The target is a universal stress protein from Lactococcus.

Target sequence: MSNYKKVLVPLDGSENSYKALREAAEIARFNNDELFILTVQDDGSLYGHALPILKQNYTKASEMILQKALDIVKDILNPQTFVVVGSPKRQIVEFATEQKADLIVIGATGSNYFERMTLGSTTAYVVNHAPCHVTVVR

Starting minibinder: DPEGERLVLLVMQRAPDGSLLVATIRRSGRLEIDIIRRDGDDETRETTVYELPDPKAAGAEAKRIMREHGNNPNFEVVVPR

Folding the sequences together gives this model.
């Protein structure tokens, strides 16, 4: 009987998010864990409903992020990938709760790169609200 | 209908033959299954559309199709609330 852990990796297409993915893949390979790869499509709630063309572009970008992710982890048995819509920080925590993730592996910063920040705002929120252990990758 | 076209969930996996399988679920219950193949520098996409009553029904159908076509009986589709 095998014990599997569920490792969640949020991706936003930044190099730091892909670094986090590579670290999570090593953990999952070593422990034979399930690897859950999540990209959150920000719905642009500041402007309400975005134009249909803009929403199509976000979906294609998310598809490309996940295609690259699958190439990076092609030696993992059954990685699972998801795109959901909403606020990244809230969706990551909610997804981890719903899927009963045992570990979140997340980049220290995201696509919004500020040189002096120790943690991005999404990562800080996840660290403070996650239902499980969080590993922050620099 | 802009609300019906809103993305609910996208899932993907690589099939044993090297193709990418993508399932896209929209709020209307529309399910698109894409099979993406590379042929040298060209990428081809075959899309099959299913009109299901709601996103939950689309998720169940996506799970069935993705498990069978990807030869992956453990593939999961979890439609968010």
């Amino acid at each position: 009987m095998s014990n599997y852990k569920k490792v969640l990796v949020p991706l936003d297409g930044s190099e730091n998010s892909y670094k986090a993915l590579r670290e999570a893949a090593e953990i999952a390979r070593f422990n034979n864990d399930e690897l859950f790869i999540l990209t959150v499509q920000d719905d642009g709630s500041l402007y309400g409903h975005a134009l249909p063309i803009l929403k199509q572009n976000y979906t294609k970008a998310s598809e490309m992020i996940l295609q690259k992710a699958l190439d990076i982890v092609k030696d993992i048995l059954n990685p699972q990938t998801f795109v959901v819509v909403g606020s990244p920080k809230r969706q990551i925590v909610e997804f981890a709760t719903e899927q009963k993730a045992d570990l979140i592996v997340i980049g220290a910063t995201g696509s919004n790169y500020f040189e002096r920040m120790t943690l991005g705002s999404t990562t800080a929120y996840v660290v403070n609200h996650a239902p499980c252990h969080v590993t922050v990758v620099r | 209908d802009p609300e019906g076209e809103r993305l609910v969930l996208l899932v993907m996996q690589r099939a044993p033959d090297g193709s990418l399988l993508v399932a896209t679920i929209r709020r209307s219950g529309r399910l698109e299954i894409d099979i993406i193949r590379r042929d040298g520098d060209d990428e081809t996409r075959e899309t099959t559309v299913y009109e299901l009553p709601d996103p939950k029904a689309a998720g169940a159908e996506a799970k069935r199709i993705m498990r069978e076509h990807g030869n992956n009986p453990n593939f999961e589709v979890v439609v968010p609330r």

Every structure and outcome here is computed, so better and worse refer to predictions and not to measured affinities.

## Design 1: L10R

The binder is altered by L10R, and its predicted grip is greatly loosened. L10, on the binder's first strand, lies against target V83 and shares a backbone hydrogen bond with it. With arginine, the model finds no reliable binding position, probably because a charge suits this greasy spot poorly. The start remains the running best.

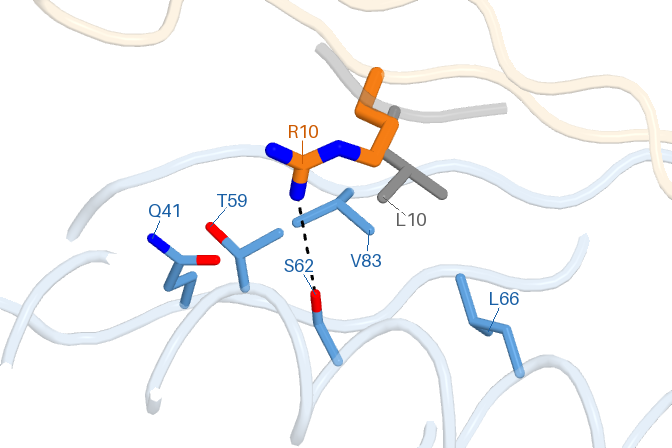
L10R near target T59, L66 and V83, with the old side chain gray, the new one orange and target residues blue. The close-ups each come from a single predicted structure, whose polar contacts are dashed; the text goes by what most predictions agree on, which may be fewer bonds.

## Design 2: R6K and E76Q

Carrying R6K and E76Q, the binder probably binds much like the running best. Both sit in loops. Position 6 gives up a salt bridge to target D43 but also escapes the like charge of target K55. Q76 keeps the backbone hydrogen bond to target Q80 and now rests against it. Neither original charge looks essential, and neither swap is kept.

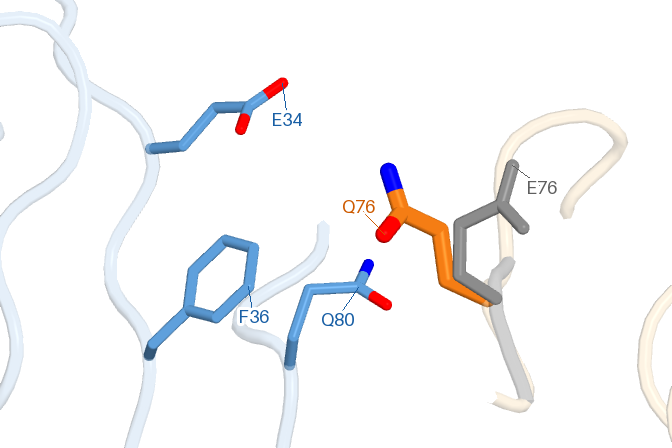
E76Q with target E34, F36 and Q80.

## Design 3: L10M

Checked in silico, L10M looks like an upgrade. Methionine preserves the packing and backbone bond with target V83 and also reaches E63 on the target's helix. A longer, flexible, nonpolar chain seems to fit this space between strand and helix better. This becomes the running best.

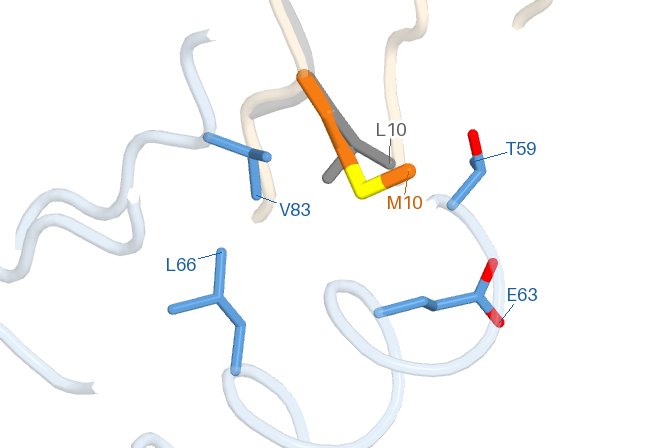
L10M with target T59, E63, L66 and V83.

## Design 4: R6F and L7S

For R6F with L7S, the computed call is strongly unfavorable. F6 trades the salt bridge to target D43 for contact with target V84, while little S7 only grazes target V85, which leucine covered. The binder also shifts. Lost nonpolar packing is a plausible cause, but the swaps can't be separated, and both are dropped.

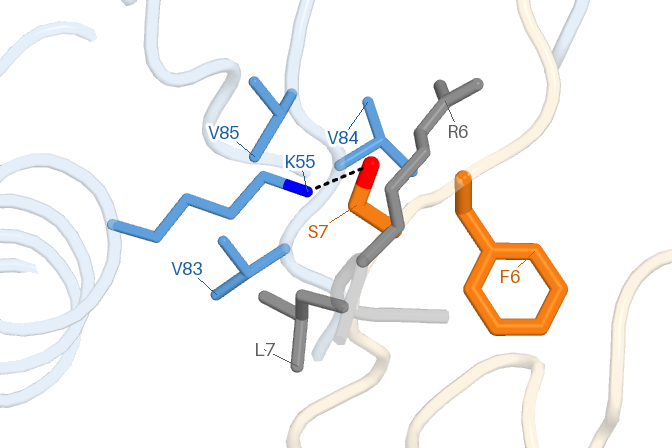
R6F and L7S near target K55, V84 and V85, with the old binder laid onto the new pose.

## Design 5: V11P and M12W

With V11P and M12W, the predicted interface is worse than the running best's. P11 still touches target F82, but proline lacks a backbone NH and usually suits strands poorly. M12 lay along target E63, L66, Q67 and L70. Tryptophan leaves the last two for T59, S62, T81 and V83, and the binder moves. Either swap could be responsible, and neither stays.

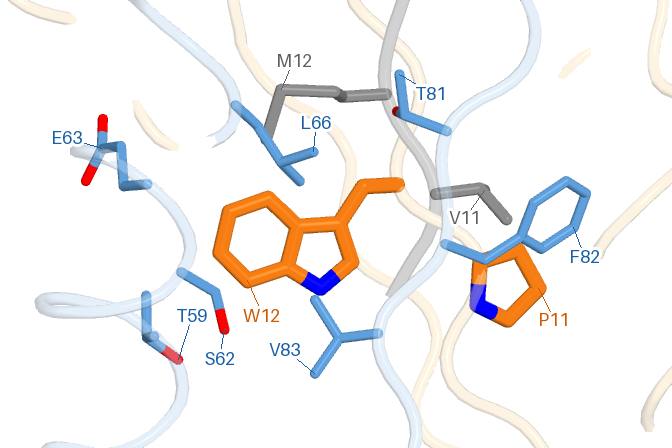
V11P and M12W with target T59, E63, L66, T81 and F82.

## Design 6: L7Y and R14H

The L7Y, R14H variant is predicted to bind far worse. Y7 keeps target V85, adds T59 and V83, and hydrogen bonds to Q41. On the binder's first strand, H14 touches target L70 but loses arginine's salt bridge to D71. That loss or tyrosine's bulk may outweigh the new contacts. Both are discarded.

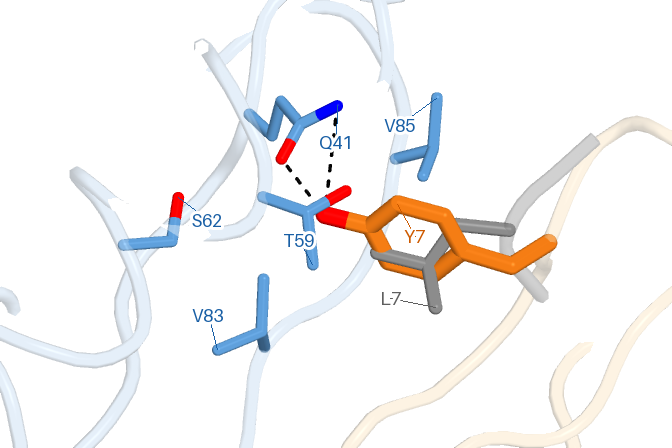
L7Y with target Q41, T59, V83 and V85.

## Design 7: R26K and N72Q

R26K and N72Q together tighten the modelled grip considerably. Position 26, on the second strand, goes from brushing target T59 to no lasting contact. In a binder loop, N72 hardly reached target N78, whereas Q72 forms a backbone hydrogen bond with it. Binder Q13 also gains hydrogen bonds to target N78 and the P79 backbone, and binder L7 picks up target V83. The polar network is a tempting explanation, though this pair alone can't assign credit. Both swaps enter the running best.

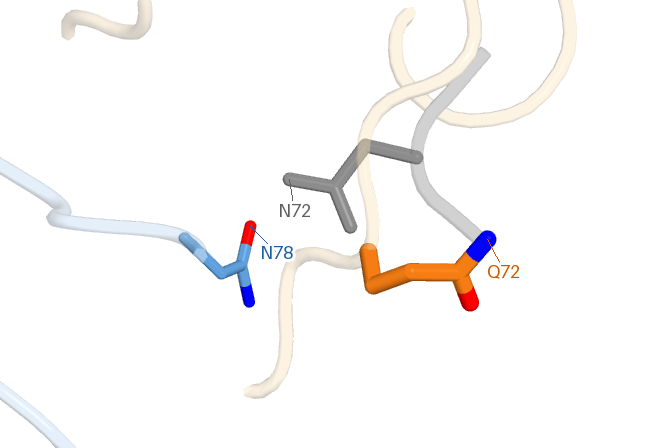
N72Q beside target N78.

## Design 8: E76D

Carrying E76D, the binder is probably far weaker than the running best. E76 now has a backbone hydrogen bond with target Q99, while D76 merely skims target Q80. The binder shifts, and its Q13 loses both new hydrogen bonds. The charge is unchanged, so the shorter side chain may be upsetting the loop's shape. E76 stays.

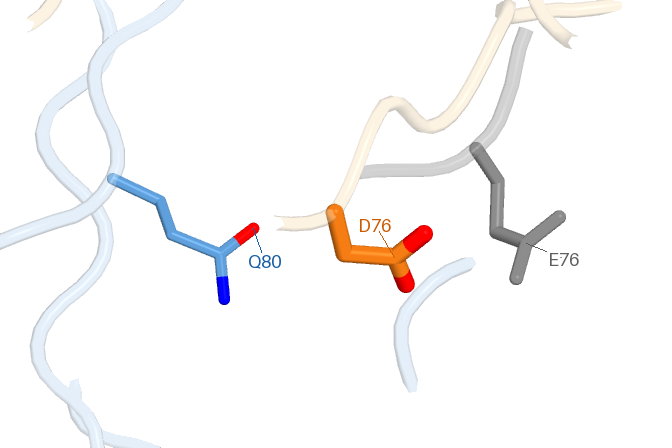
E76D near target Q80, with the old binder laid onto the new pose.

## Design 9: T24N and Q72N

In silico, T24N with Q72N looks like a big downgrade. N24, on the second strand, gains only a glancing contact with target T59. N72 loses the bond to target N78, the binder moves, and its Q13 lets go of target N78 and P79. This points toward position 72 without clearing T24N. Neither is kept.

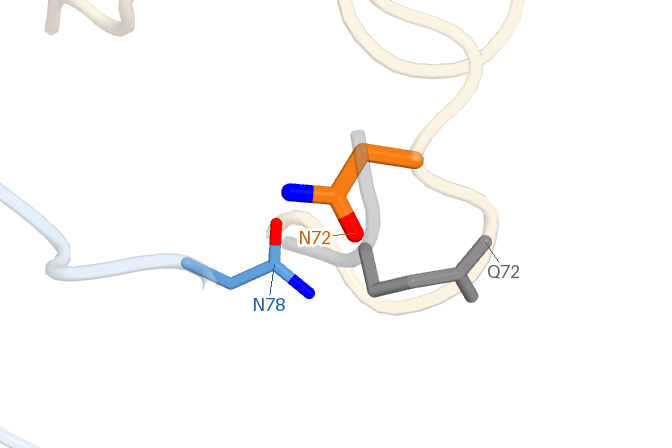
Q72N beside target N78.

## Design 10: E5N and N74D

The predicted effect of E5N with N74D is neutral. Loop position 5 stays clear of the target either way. Binder N74 hydrogen bonds to target E34 and Q80 and rests on F36. Aspartate keeps only the backbone bond to Q80 and gains a salt bridge to target K6, but sits near the negative E34. Gains and losses may cancel, and the running best stands.

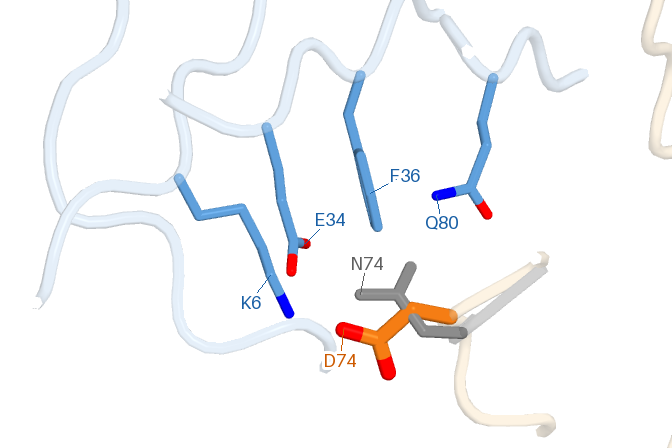
N74D with target K6, E34, F36 and Q80.

## Design 11: Q72N

With Q72N alone, the computed interface is far poorer. Asparagine touches target N78 without the hydrogen bond, and binder Q13 loses its hold on target N78, P79 and Q80. K26 is still present, so this isolates position 72 and supports crediting glutamine for the gain in design 7. Its extra methylene seems to let the loop settle against the target. Q72 stays.

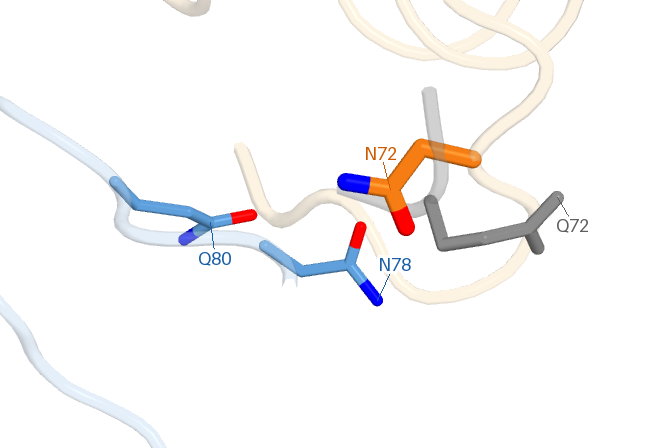
Q72N with target N78 and Q80.

## Design 12: Q72E and E76K

The Q72E, E76K variant is expected to bind about as well as the running best. Both backbone hydrogen bonds survive, to target N78 and Q99 respectively. Set beside the results for N72 and D76, this suggests that length matters more than charge at both positions. Neither swap is adopted.

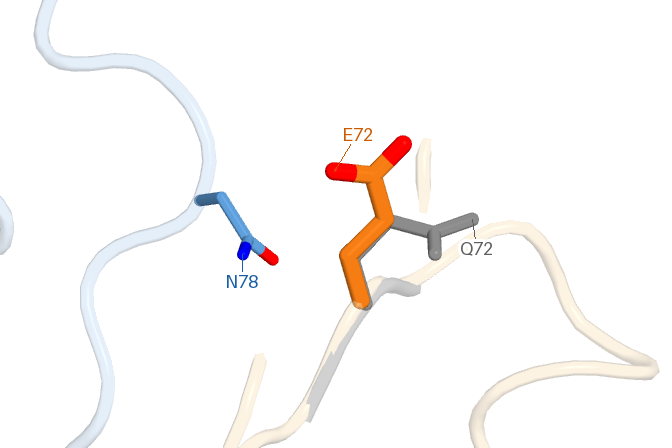
Q72E beside target N78.

## Design 13: N74D

N74D by itself leaves the predicted grip about as it was. Again, a salt bridge to target K6 replaces the side-chain contacts with E34, F36 and Q80, with E34's like charge close by. The trade looks even without E5N too, and N74 stays.

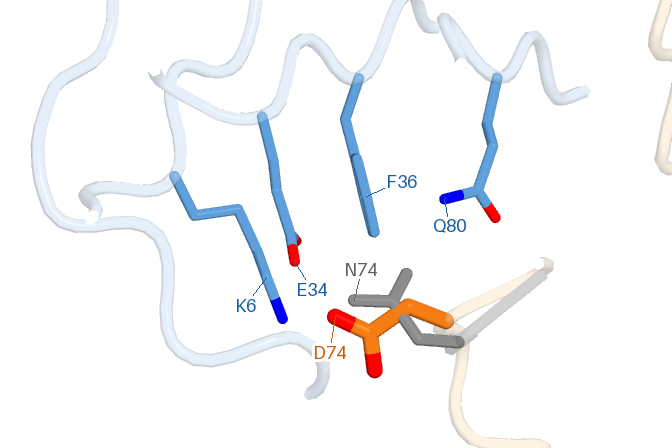
N74D among target K6, E34, F36 and Q80.

## Design 14: P73K

Carrying P73K, the binder is probably weaker. P73 only brushes target Q80, and lysine finds no steady partner. Yet the binder shifts, its M12 loses the backbone pairing with target T81, and its Q13 loses the bond to target N78. Proline likely helps by stiffening the loop, and it is retained.

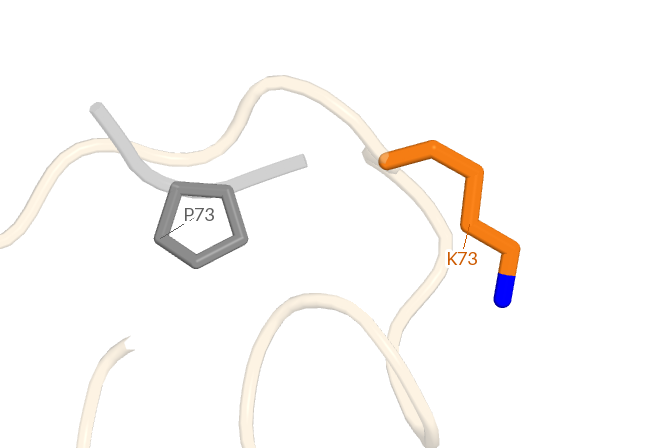
P73K, with the old binder laid onto the new pose and no target residue close enough to draw.

## Design 15: L9K and M10I

Modelled together, L9K and M10I look like a downgrade. K9, on the first strand, abandons leucine's packing on target F82 for a salt bridge to E98. I10 keeps both contacts with target V83, but binder M12 loses target L70. The salt bridge may not repay the lost packing, or isoleucine may fit poorly. Both are dropped.

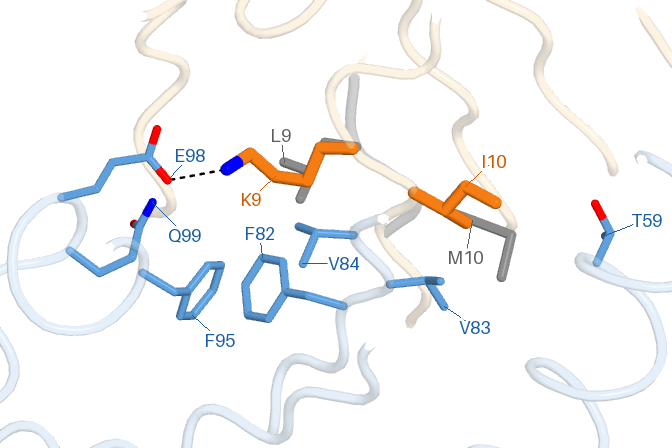
L9K and M10I with target F82, V83, F95 and E98.

## Design 16: F75L

The computed verdict on F75L is strongly unfavorable. From its loop, binder F75 packs against target F82, whereas leucine only grazes Q80. Binder Q13 and Q72 also lose their bonds to target N78. The aromatic ring seems to anchor the loop in a way the smaller leucine can't. F75 stays.

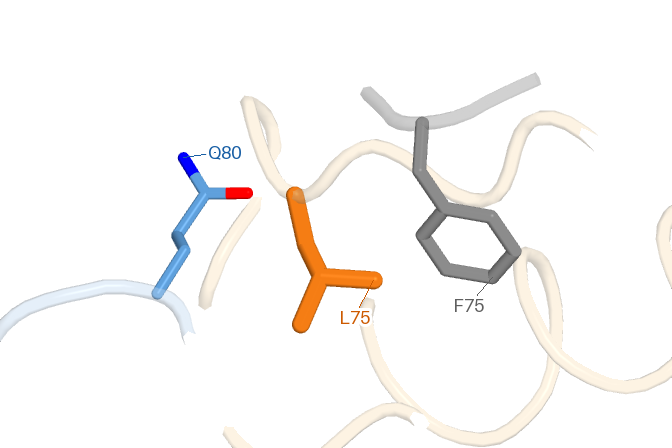
F75L near target Q80, with the old binder laid onto the new pose.

## Design 17: M10L

With M10L, the predicted interface is much worse. Leucine makes the same contacts with target V83, so those don't explain it. The binder does shift, and its Q13 comes away from target N78, P79 and Q80. Leucine's branched shape may seat the strand differently. As in design 3, methionine is preferred and kept.

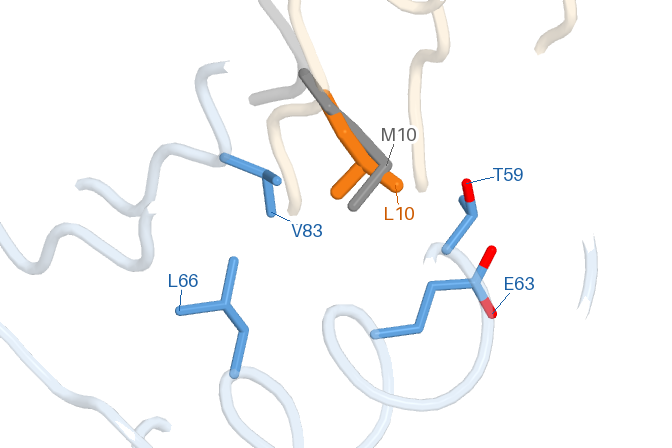
M10L with target T59, E63, L66 and V83.

## Design 18: I36M and F75L

The I36M, F75L variant is predicted to bind worse. M36, on the third strand, only skims target E63 and Q67, where isoleucine skimmed E63. L75 again loses target F82, and binder Q13 loses its hydrogen bonds. The drop is smaller than with F75L alone, though M36's faint contacts don't show why. Neither is kept.

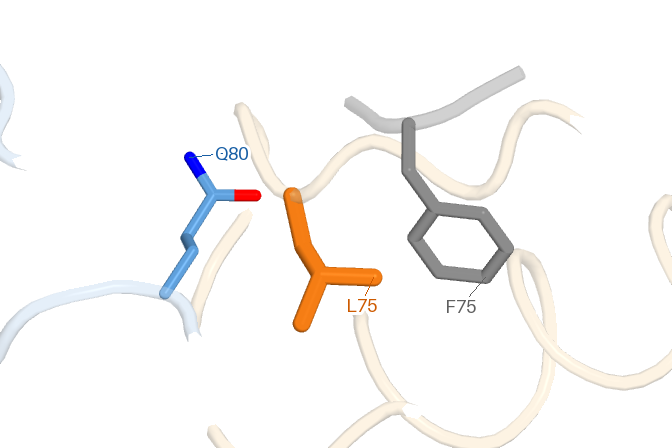
F75L beside target Q80, with the old binder laid onto the new pose.

## Design 19: M10F and V11T

M10F with V11T leaves the modelled grip about unchanged. F10 holds target V83 and extends to E63 and L66. T11 still packs on target F82 and adds a hydrogen bond to the T81 backbone. These gains may offset binder Q13's lost bonds to target N78 and P79. The running best stands.

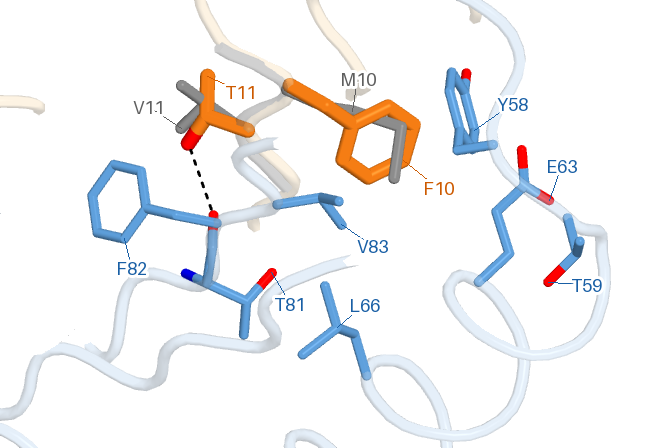
M10F and V11T with target E63, L66, T81, F82 and V83.

## What the target wants

The overall best is design 7, which carries L10M, R26K and N72Q and is predicted to bind far better than the start.

Final sequence: DPEGERLVLMVMQRAPDGSLLVATIKRSGRLEIDIIRRDGDDETRETTVYELPDPKAAGAEAKRIMREHGNQPNFEVVVPR

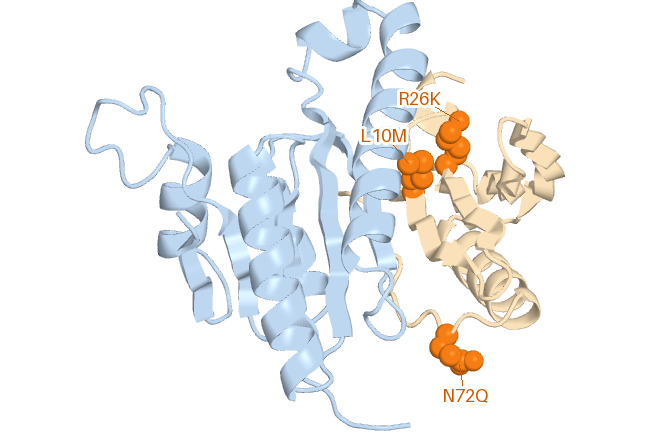
The final complex, with the target pale blue, the binder pale orange and side chains that differ from the start as orange spheres.

The predictions favor a binder strand that pairs with target T81 and V83 and has nonpolar side chains on both faces. Binder L7, M10 and M12 cover target V83, V85, L66 and L70, while binder L9 and V11 meet target F82. Position 10 does well with methionine and accepts phenylalanine alongside T11, but fares badly with leucine or arginine. Binder R14 and R45 add salt bridges to target D71 and E63, though neither is tested alone.

The binder's loop at 72 to 76 forms the other main contact. The predictions favor glutamine-like length at 72, which goes with binder Q13 bonding to target N78 and P79. They also favor proline at 73, asparagine or aspartate at 74, phenylalanine at 75 against target F82, and a long side chain at 76. Charge seems negotiable at 72, 74 and 76. Avoid shortening 72, 75 or 76, replacing P73 with lysine, or putting a charge into the strand's nonpolar contacts.